Designing a minibinder for GDP-D-glucose phosphorylase 1

The target is GDP-D-glucose phosphorylase 1 from Cicadellidae: MTSIYEYSEADFVYITQWNSDEMTHFDELVKNKWHTMHEEGGYFRYRLKMDGSKVLPGKYKYLAQLNLNRALHRRKPIDMQSMQQKFDKHIFNFTKMDKREILFEILNKNRQHKGNYFAINVSPLELGHCLFLPAMYSCLPQVVTADGLLAAIELFLLTKSPAVRMGFNGLCAHASINHLHFHFFHLQQQMLLETVEVEHLAGPCYMLLSFPSQGFVFQLSIHTDIQEFVGNVFKLVSFLQDNEKPHNIFITRGSSFQEKSPNSVRDHVRVYIWARKPACEAKEDAMFYPALCEMFGQLLFRKREDYETVTEEVIANIMTDLTKEPFQSVVDQVRRMFQNS

The starting binder has 93 residues: SIEEVIERFARALLEIRSEAVERNGGKLSEEEKARALERFLEKNPDVEEYFDREELKRDGSRLLDFLFENPISLRDLKSLLEGLYDMQRKRRR

Modelled complex:
């Protein structure tokens, strides 16, 4: 019997603080259920152990991490043929997961029951790494929907943990499973992109230009409500999907675009969206496979030699080569998209 | 003890890699890996008190492939083996 977690707008948390250990009921439930499954064992593909973690010297404050267990047990990549690849019920998808991996079904009290599930990630980056599976039994491909994005943002607002982030890897952008899902994980490191200055493009849409991964960014607090925010983010994401531009999405909290707040206060939701070159061109000997974490500045290394020797310049060149041309190819159309907002 | 078995296995894997580099230029066929692991098991029968034979051969083969691509220290390799032992033990519950 799958537990149901019900929520409403009254449960939303808009302000978190980095040094706070306060927890919502949602936070406690996820922590306890995840811990129980971790202690029971048999669900995870590898022992969770970080072999190295450091902030690289320089201006971009890249966080380099080494996880040899994850590197050893990494699944063989499934080649995505296109961004239009359809759901295939005959290969692995989340309807075939061990049901004990599902922590609960999640439900907005004021909406129809959609079959949204929250599950452990059996290939975790860190303790508490989960997957959000909107409309899981509708068997949607790995393509963002308006309803799925809204539910993901609402889920993000249920936590007081300052370390929680969410993200999405699209088709041809290192998604490994073609079934709609978002990542939900903890990162115990404040990151540059949570305070970095961004440039206005048009309407609610801003640009990240001062970082090697150039992209678009939206801030929840400048919108009238969550639905308007989600509508604007989805407008950009659906445009990228419709024009076959591979993309990654990252959801975090940070300071306002226009005023600087204390680093410990996280009172503005930021959603980053990067267009990027397709992942199908990745080399087997690549230093890392750039996905949502790497776009944000968290670099997940597979080889100790690479981790020990890498420099900011090497990473910046890789990320610039991956993102600059795709960003430039859409920026004028994105400006037009929002210029009357 | 499990610690002694893990260290012995880790050292054996590093030796197998080293010999392969000297003889074959680095890579081993699936058959060569299987023979090397079988020889290790024959010389170290107490290992089977801690590891399932078939899982050890499969995991050992995967570790050898990993070591050819990612040279790591004895300490790192022992840590990976501890993880494999933990996962095998938990599957048997």

Every structure and binding outcome described here is a computed prediction, and none has been measured.

Round 1 tries F66Q/N70Y on the starting design, the initial incumbent. Binder F66, in helix 4, rests against target A71 and L72, while the binder's loop residue N70 touches target K303 and hydrogen-bonds to the backbone of R302 and R304. Would this swap be an upgrade for binding?

Prediction: No, a large downgrade. The binder cannot be placed reliably on the target. Glutamine may cover the hydrophobic patch poorly, or tyrosine may disrupt the loop's hydrogen bonds.

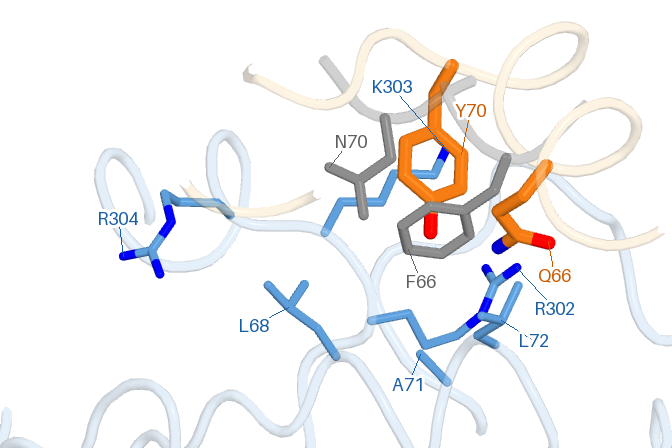
F66Q/N70Y beside target A71, L72 and R302 to R304, with old side chains gray, new ones orange and target residues blue. Each close-up shows one of several predicted models, with close polar atoms joined by dashes; the discussion ignores those that don't recur across predictions.

Round 2 brings E22R/G83S. Binder E22, in helix 1, has no lasting target contact, and G83, in helix 5, grazes target R47. What is the effect on affinity?

Prediction: Affinity decreases. R22 also stays off the target, while S83 meets target R47 and hydrogen-bonds to target N69. These added contacts do not explain the loss.

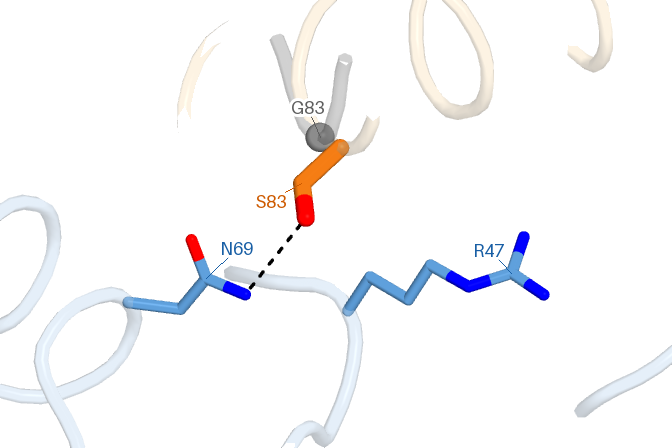
G83S with target R47 and N69.

Round 3 makes K90Y/R93F. Binder K90, in helix 5, lies against target G41, and R93, in the tail, has no regular partner. Does this variant enhance binding?

Prediction: No, it greatly reduces binding. No dependable complex forms in the model. Trading two flexible, charged side chains for aromatic rings may suit this end poorly.

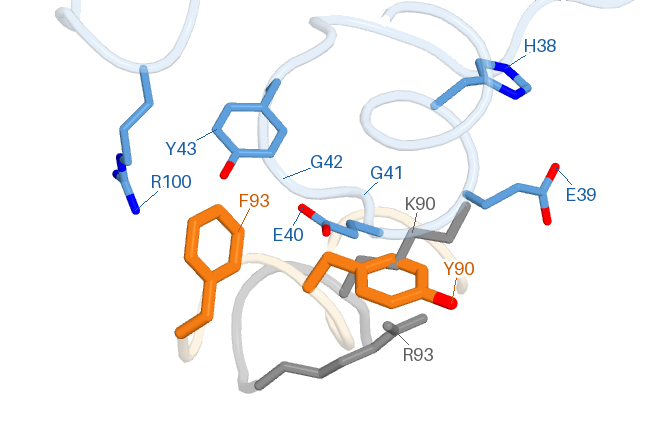
K90Y/R93F near target H38 to Y43 and R100.

Round 4 tests E69Y/K90L. Binder E69, in helix 4, brushes target K303, and K90 still touches target G41. Does binding get worse or better?

Prediction: Better, most likely, and this variant becomes the incumbent. Y69 lies against target E284 and D285, while L90 has no persistent contact. Removing a negative charge near those acidic residues could help, as could leucine's preference for helices, but neither edit is tested alone.

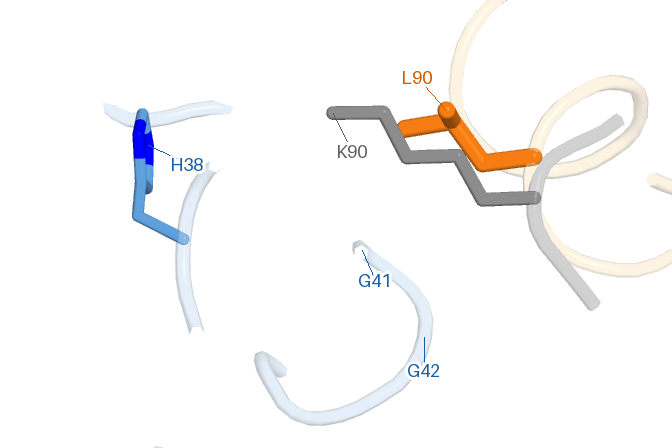
K90L near target H38, G41 and G42.

Round 5 applies Y69E/R75E. Binder Y69 contacts target E284 and D285, and R75, in helix 5, sits near the similarly positive target R304. Should this count as a downgrade from the incumbent?

Prediction: No, essentially a lateral move, so the incumbent stays. E69 makes a backbone hydrogen bond to target K303, and E75 finds no steady partner. Either the tyrosine contacts matter little or the two edits offset each other.

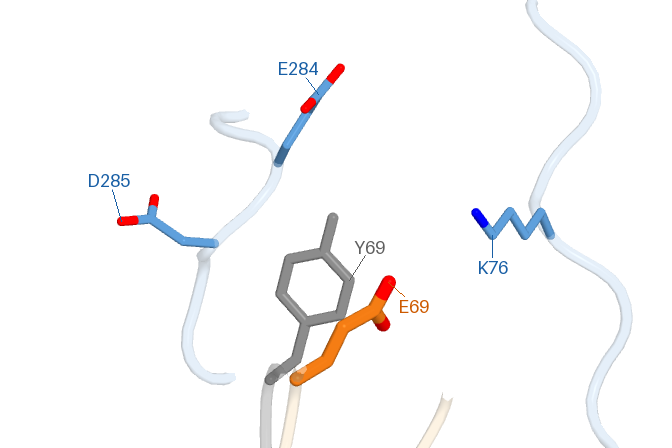
Y69E with target K76, E284 and D285.

Round 6 tries Y69E/D76Q. Binder Y69 again starts against target E284 and D285. D76, in helix 5, touches target L68 and forms a salt bridge with target R304, though the target's acidic D51 is close. Would the swap upgrade binding?

Prediction: No, a steep downgrade, leaving the binder's position uncertain. Since Y69E is tolerated in round 5, suspicion falls on D76Q, whose neutral amide cannot keep the salt bridge.

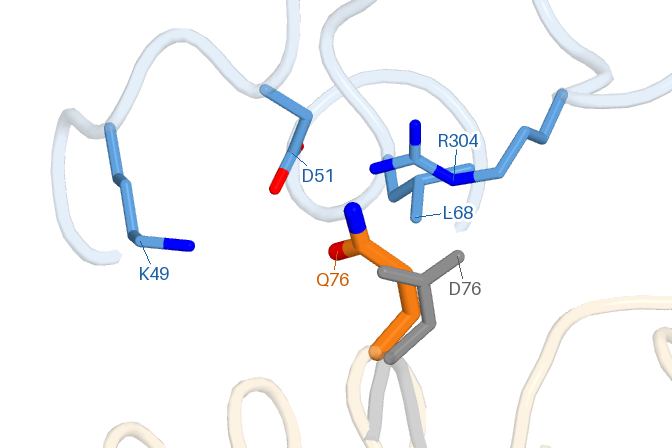
D76Q laid onto the earlier design's pose, near target K49, D51, L68 and R304.

Round 7 makes L84I/D86E in helix 5. Binder L84 leans on target H73, and D86 forms a salt bridge with target R47. How does affinity respond?

Prediction: Affinity increases, and both edits join the incumbent. I84 stays against H73, while E86 keeps the bridge and also lies along R47, plausibly thanks to its extra length. Binder M87 now reaches target F44, and binder R91 hydrogen-bonds to that residue's backbone. Together the edits may seat the helix better.

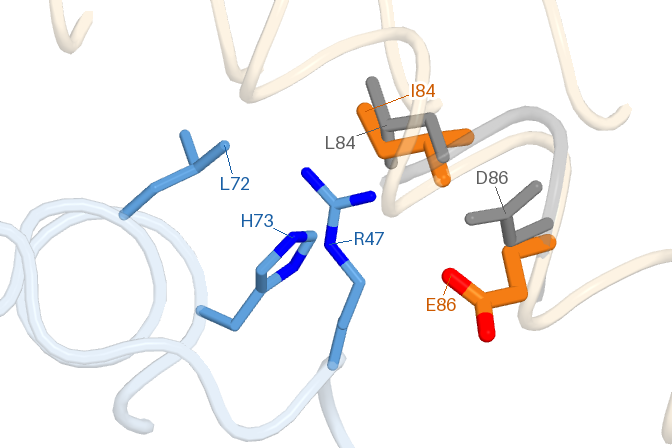
L84I/D86E with target R47, L72 and H73.

Round 8 tests N70W/L90N. Binder N70 hydrogen-bonds to the backbone of target R302 and touches K303, while L90 now meets target G41. Does the variant enhance binding?

Prediction: No, it sharply reduces binding. The model settles on no clear arrangement. Tryptophan probably cannot reproduce the small amide's fit against the backbone, though asparagine at 90 might also weaken the helix.

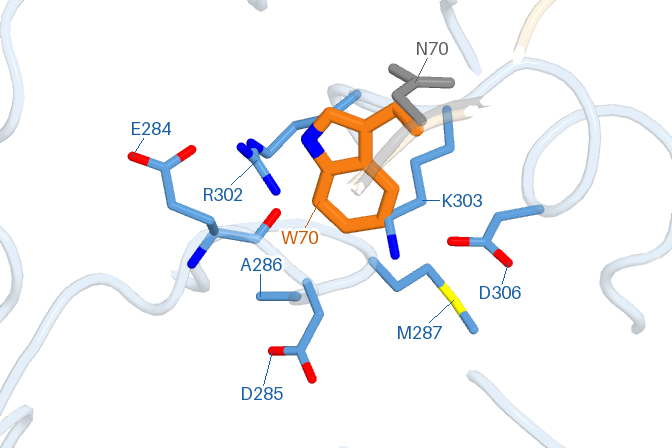
N70W laid onto the earlier design's pose, near target E284 to M287, R302 and K303.

Round 9 brings F66Y/M87W. Binder F66 covers target A71 and L72, and M87, in helix 5, nestles among target F44, Y46 and R47. Is binding worse or better?

Prediction: Much worse, most likely, with no trustworthy placement of the binder. A hydroxyl may be unwelcome on the hydrophobic patch, or rigid tryptophan may not fit where methionine bends.

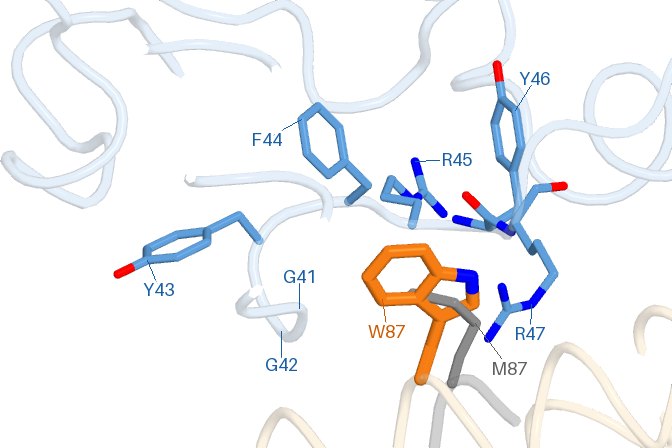
M87W beside target G41 to R47.

Round 10 applies L80I/I84V. Binder L80, in helix 5, sits against target L68, N69 and L72, and I84 touches target H73. Should this be considered a downgrade?

Prediction: Yes, a large downgrade. I80 keeps only L68, and V84 slips off H73. Hydrogen bonds from binder Y69, N70 and S79 to target K303, R302 and R47, respectively, also vanish. Branching nearer the backbone at 80, a shorter side chain at 84, or both may unsettle the wider interface.

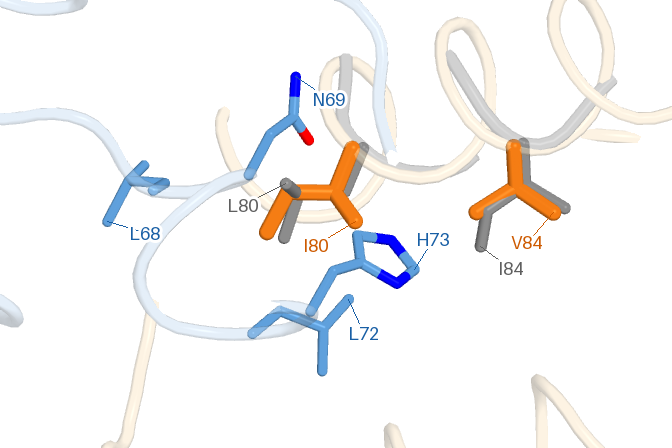
L80I/I84V with target L68, N69, L72 and H73.

Round 11 tries M87N/L90F. Binder M87 contacts target F44, Y46 and R47, and L90 contacts target G41. Would these replacements be an upgrade?

Prediction: No, a downgrade. N87 only skims target F44, R45 and Y46, while F90 keeps the G41 contact. Binder Y69 and S79 lose hydrogen bonds to target K303 and R47. A short polar residue seems a poor substitute for methionine beside aromatic rings.

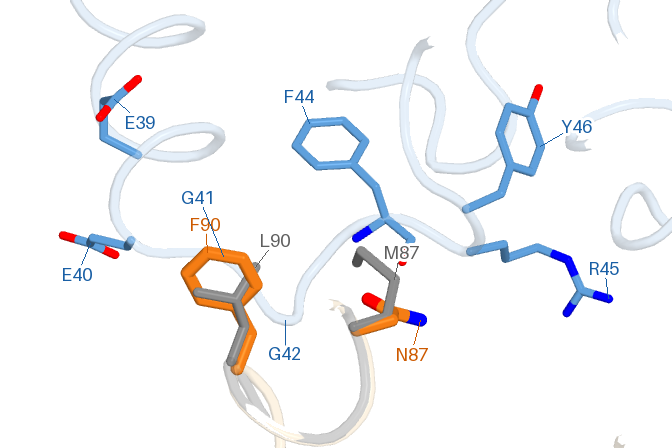
M87N/L90F near target G41, F44, R45 and Y46.

Round 12 makes L80V/R91L. Binder L80 touches target L68, N69 and L72. R91, late in helix 5, touches target G42 and hydrogen-bonds to the backbone of target F44. What happens to affinity?

Prediction: Affinity decreases greatly, and no convincing bound structure emerges. Valine has less reach than leucine, and a leucine side chain cannot donate arginine's hydrogen bonds, so either edit could be responsible.

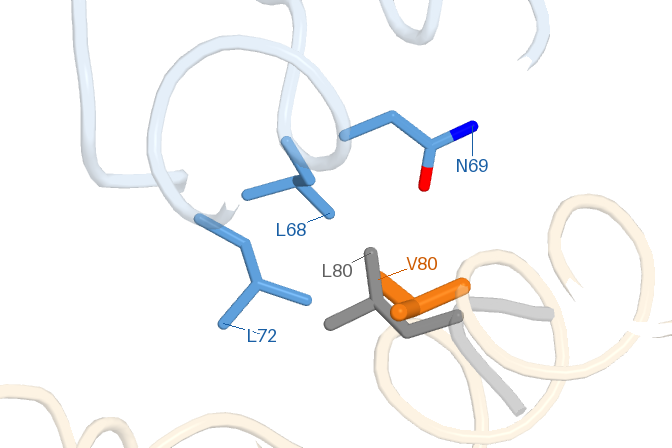
L80V with target L68, N69 and L72.

Round 13 tests N70Y/D76E. Binder N70 engages target K303 and the backbone of R302, while D76 touches target L68 and pairs with target R304. Does this variant strengthen binding?

Prediction: No, it weakens binding severely. Where the binder sits becomes unclear. Tyrosine may be too bulky at 70, in line with rounds 1 and 8, and glutamate may carry the charge at 76 too far out.

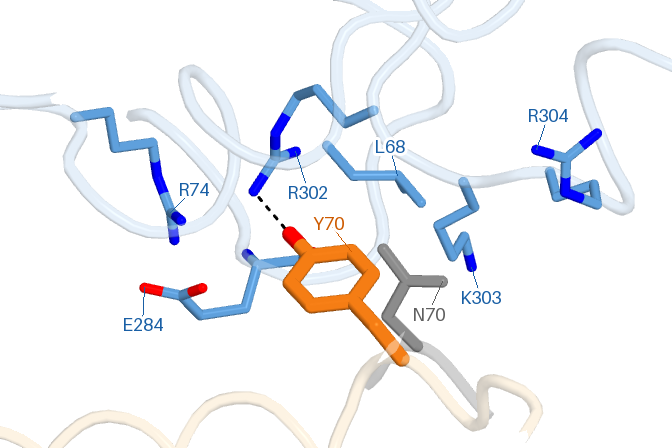
N70Y near target L68, E284 and R302 to R304.

Round 14 brings M87S/L90W. Binder M87 lies among target F44, Y46 and R47, with L90 on target G41. Does binding get worse or better?

Prediction: Far worse, most likely. W90 touches target H38, G41 and F44 and hydrogen-bonds to the H38 backbone, but S87 hardly reaches Y46 and R47. Binder Y69, N70 and S79 each lose a hydrogen bond. As in round 11, a larger residue at 90 apparently cannot make up for losing methionine.

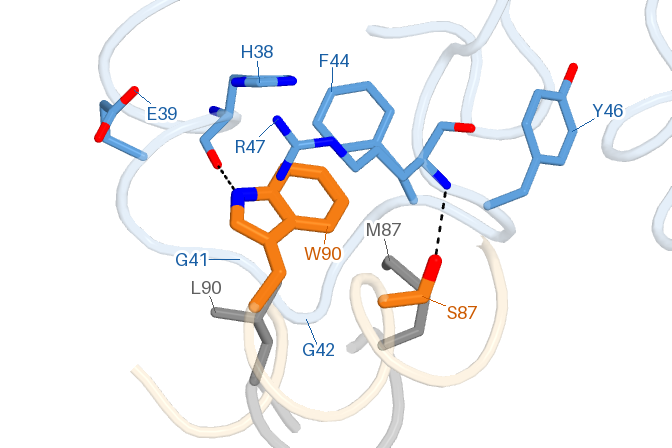
M87S/L90W with target H38, G41, F44, Y46 and R47.

Round 15 applies G83N/I84E. Binder G83 has only glancing contact with target R47, and I84 rests on target H73. Is this a downgrade from the incumbent?

Prediction: No, an upgrade, and both edits are kept. N83 fits against target Y46, R47 and N69 and hydrogen-bonds to the R47 backbone, while E84 hydrogen-bonds to H73. Binder M87 and R91 gain interactions with target G42, although S79 loses its bonds to R47 and L90 leaves G41. The new polar pairings probably outweigh those losses. Round 2 suggests that simply adding a polar side chain at 83 may not suffice.

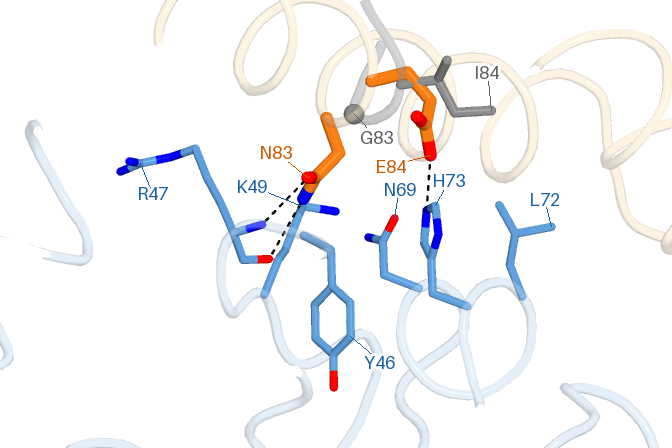
G83N/I84E with target Y46, R47, N69 and H73.

Round 16 tries R75Y/E84S. Binder R75 is near the like charge of target R304, and E84 hydrogen-bonds to target H73. Would this exchange upgrade binding?

Prediction: No, a large downgrade. Y75 has no stable contact, and S84 scarcely meets H73. Binder M87 leaves target G42, and R91 loses its bonds to the backbone of target G42 and F44. Binder R93 gains a bond to the target E39 backbone, but binder R62 approaches the positive target R45. Serine may be too short to hold H73, letting the helix shift.

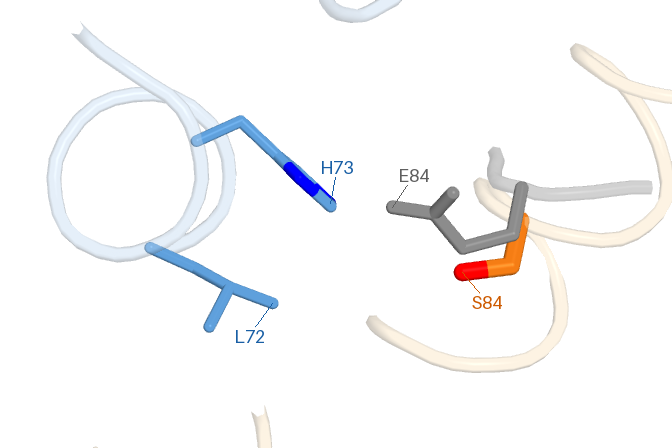
E84S with target L72 and H73.

Round 17 makes N83W/R91D. Binder N83 touches target Y46, R47 and N69 and bonds to the R47 backbone, while R91 bonds to the backbone of target G42 and F44. What is the effect on affinity?

Prediction: Affinity decreases steeply, and the complex cannot be modelled with confidence. Tryptophan may overfill the space at 83, and aspartate cannot donate hydrogen bonds to backbone carbonyls as arginine can.

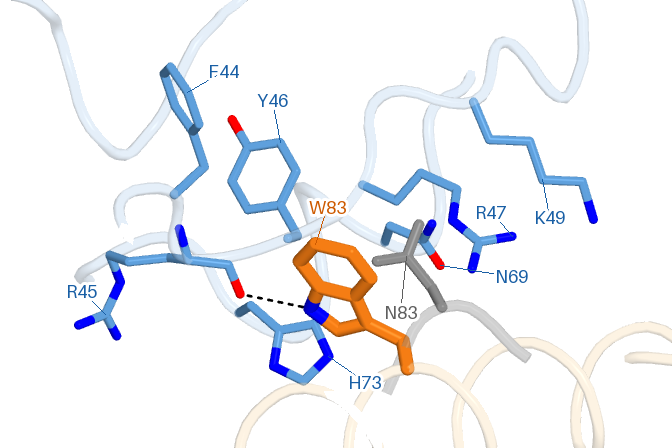
N83W near target F44 to R47, N69 and H73.

The best design is the incumbent from round 15, which carries E69Y/G83N/L84E/D86E/K90L. Its interface is confidently modelled, and it is predicted to bind far better than the starting design.

Its sequence is: SIEEVIERFARALLEIRSEAVERNGGKLSEEEKARALERFLEKNPDVEEYFDREELKRDGSRLLDFLFYNPISLRDLKSLLENEYEMQRLRRR

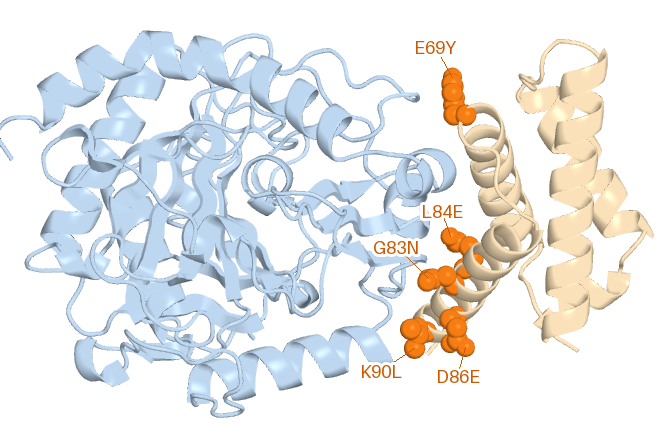
The whole final complex, with the target pale blue, the binder pale orange and side chains that differ from the start as orange spheres.

What does this target want from a binder? Because the edits come in pairs, each position's preference is an inference. The predictions favor a hydrophobic center around target L72, formed by binder L63, F66 and L80 with R62 alongside, and a flexible methionine at binder 87 against target F44, Y46 and R47.

Around these, they favor polar side chains of a particular reach: asparagine at binder 70 for the target R302 backbone, aspartate at 76 for target R304, and arginine at 91 for the backbone of target G42 and F44. The improved designs add asparagine at 83 and glutamate at 86 beside target R47, and glutamate at 84 for target H73. Tyrosine at 69 and leucine at 90 help as a pair, though the tyrosine appears replaceable.

The predictions argue against aromatic residues at binder 70, more polar replacements for F66, isoleucine or valine at 80, tryptophan at 83 or 87, and short side chains at 84 or 87. They also discourage altering D76 or R91, and no variant with an aromatic residue at 90 improves, even when it adds contacts there.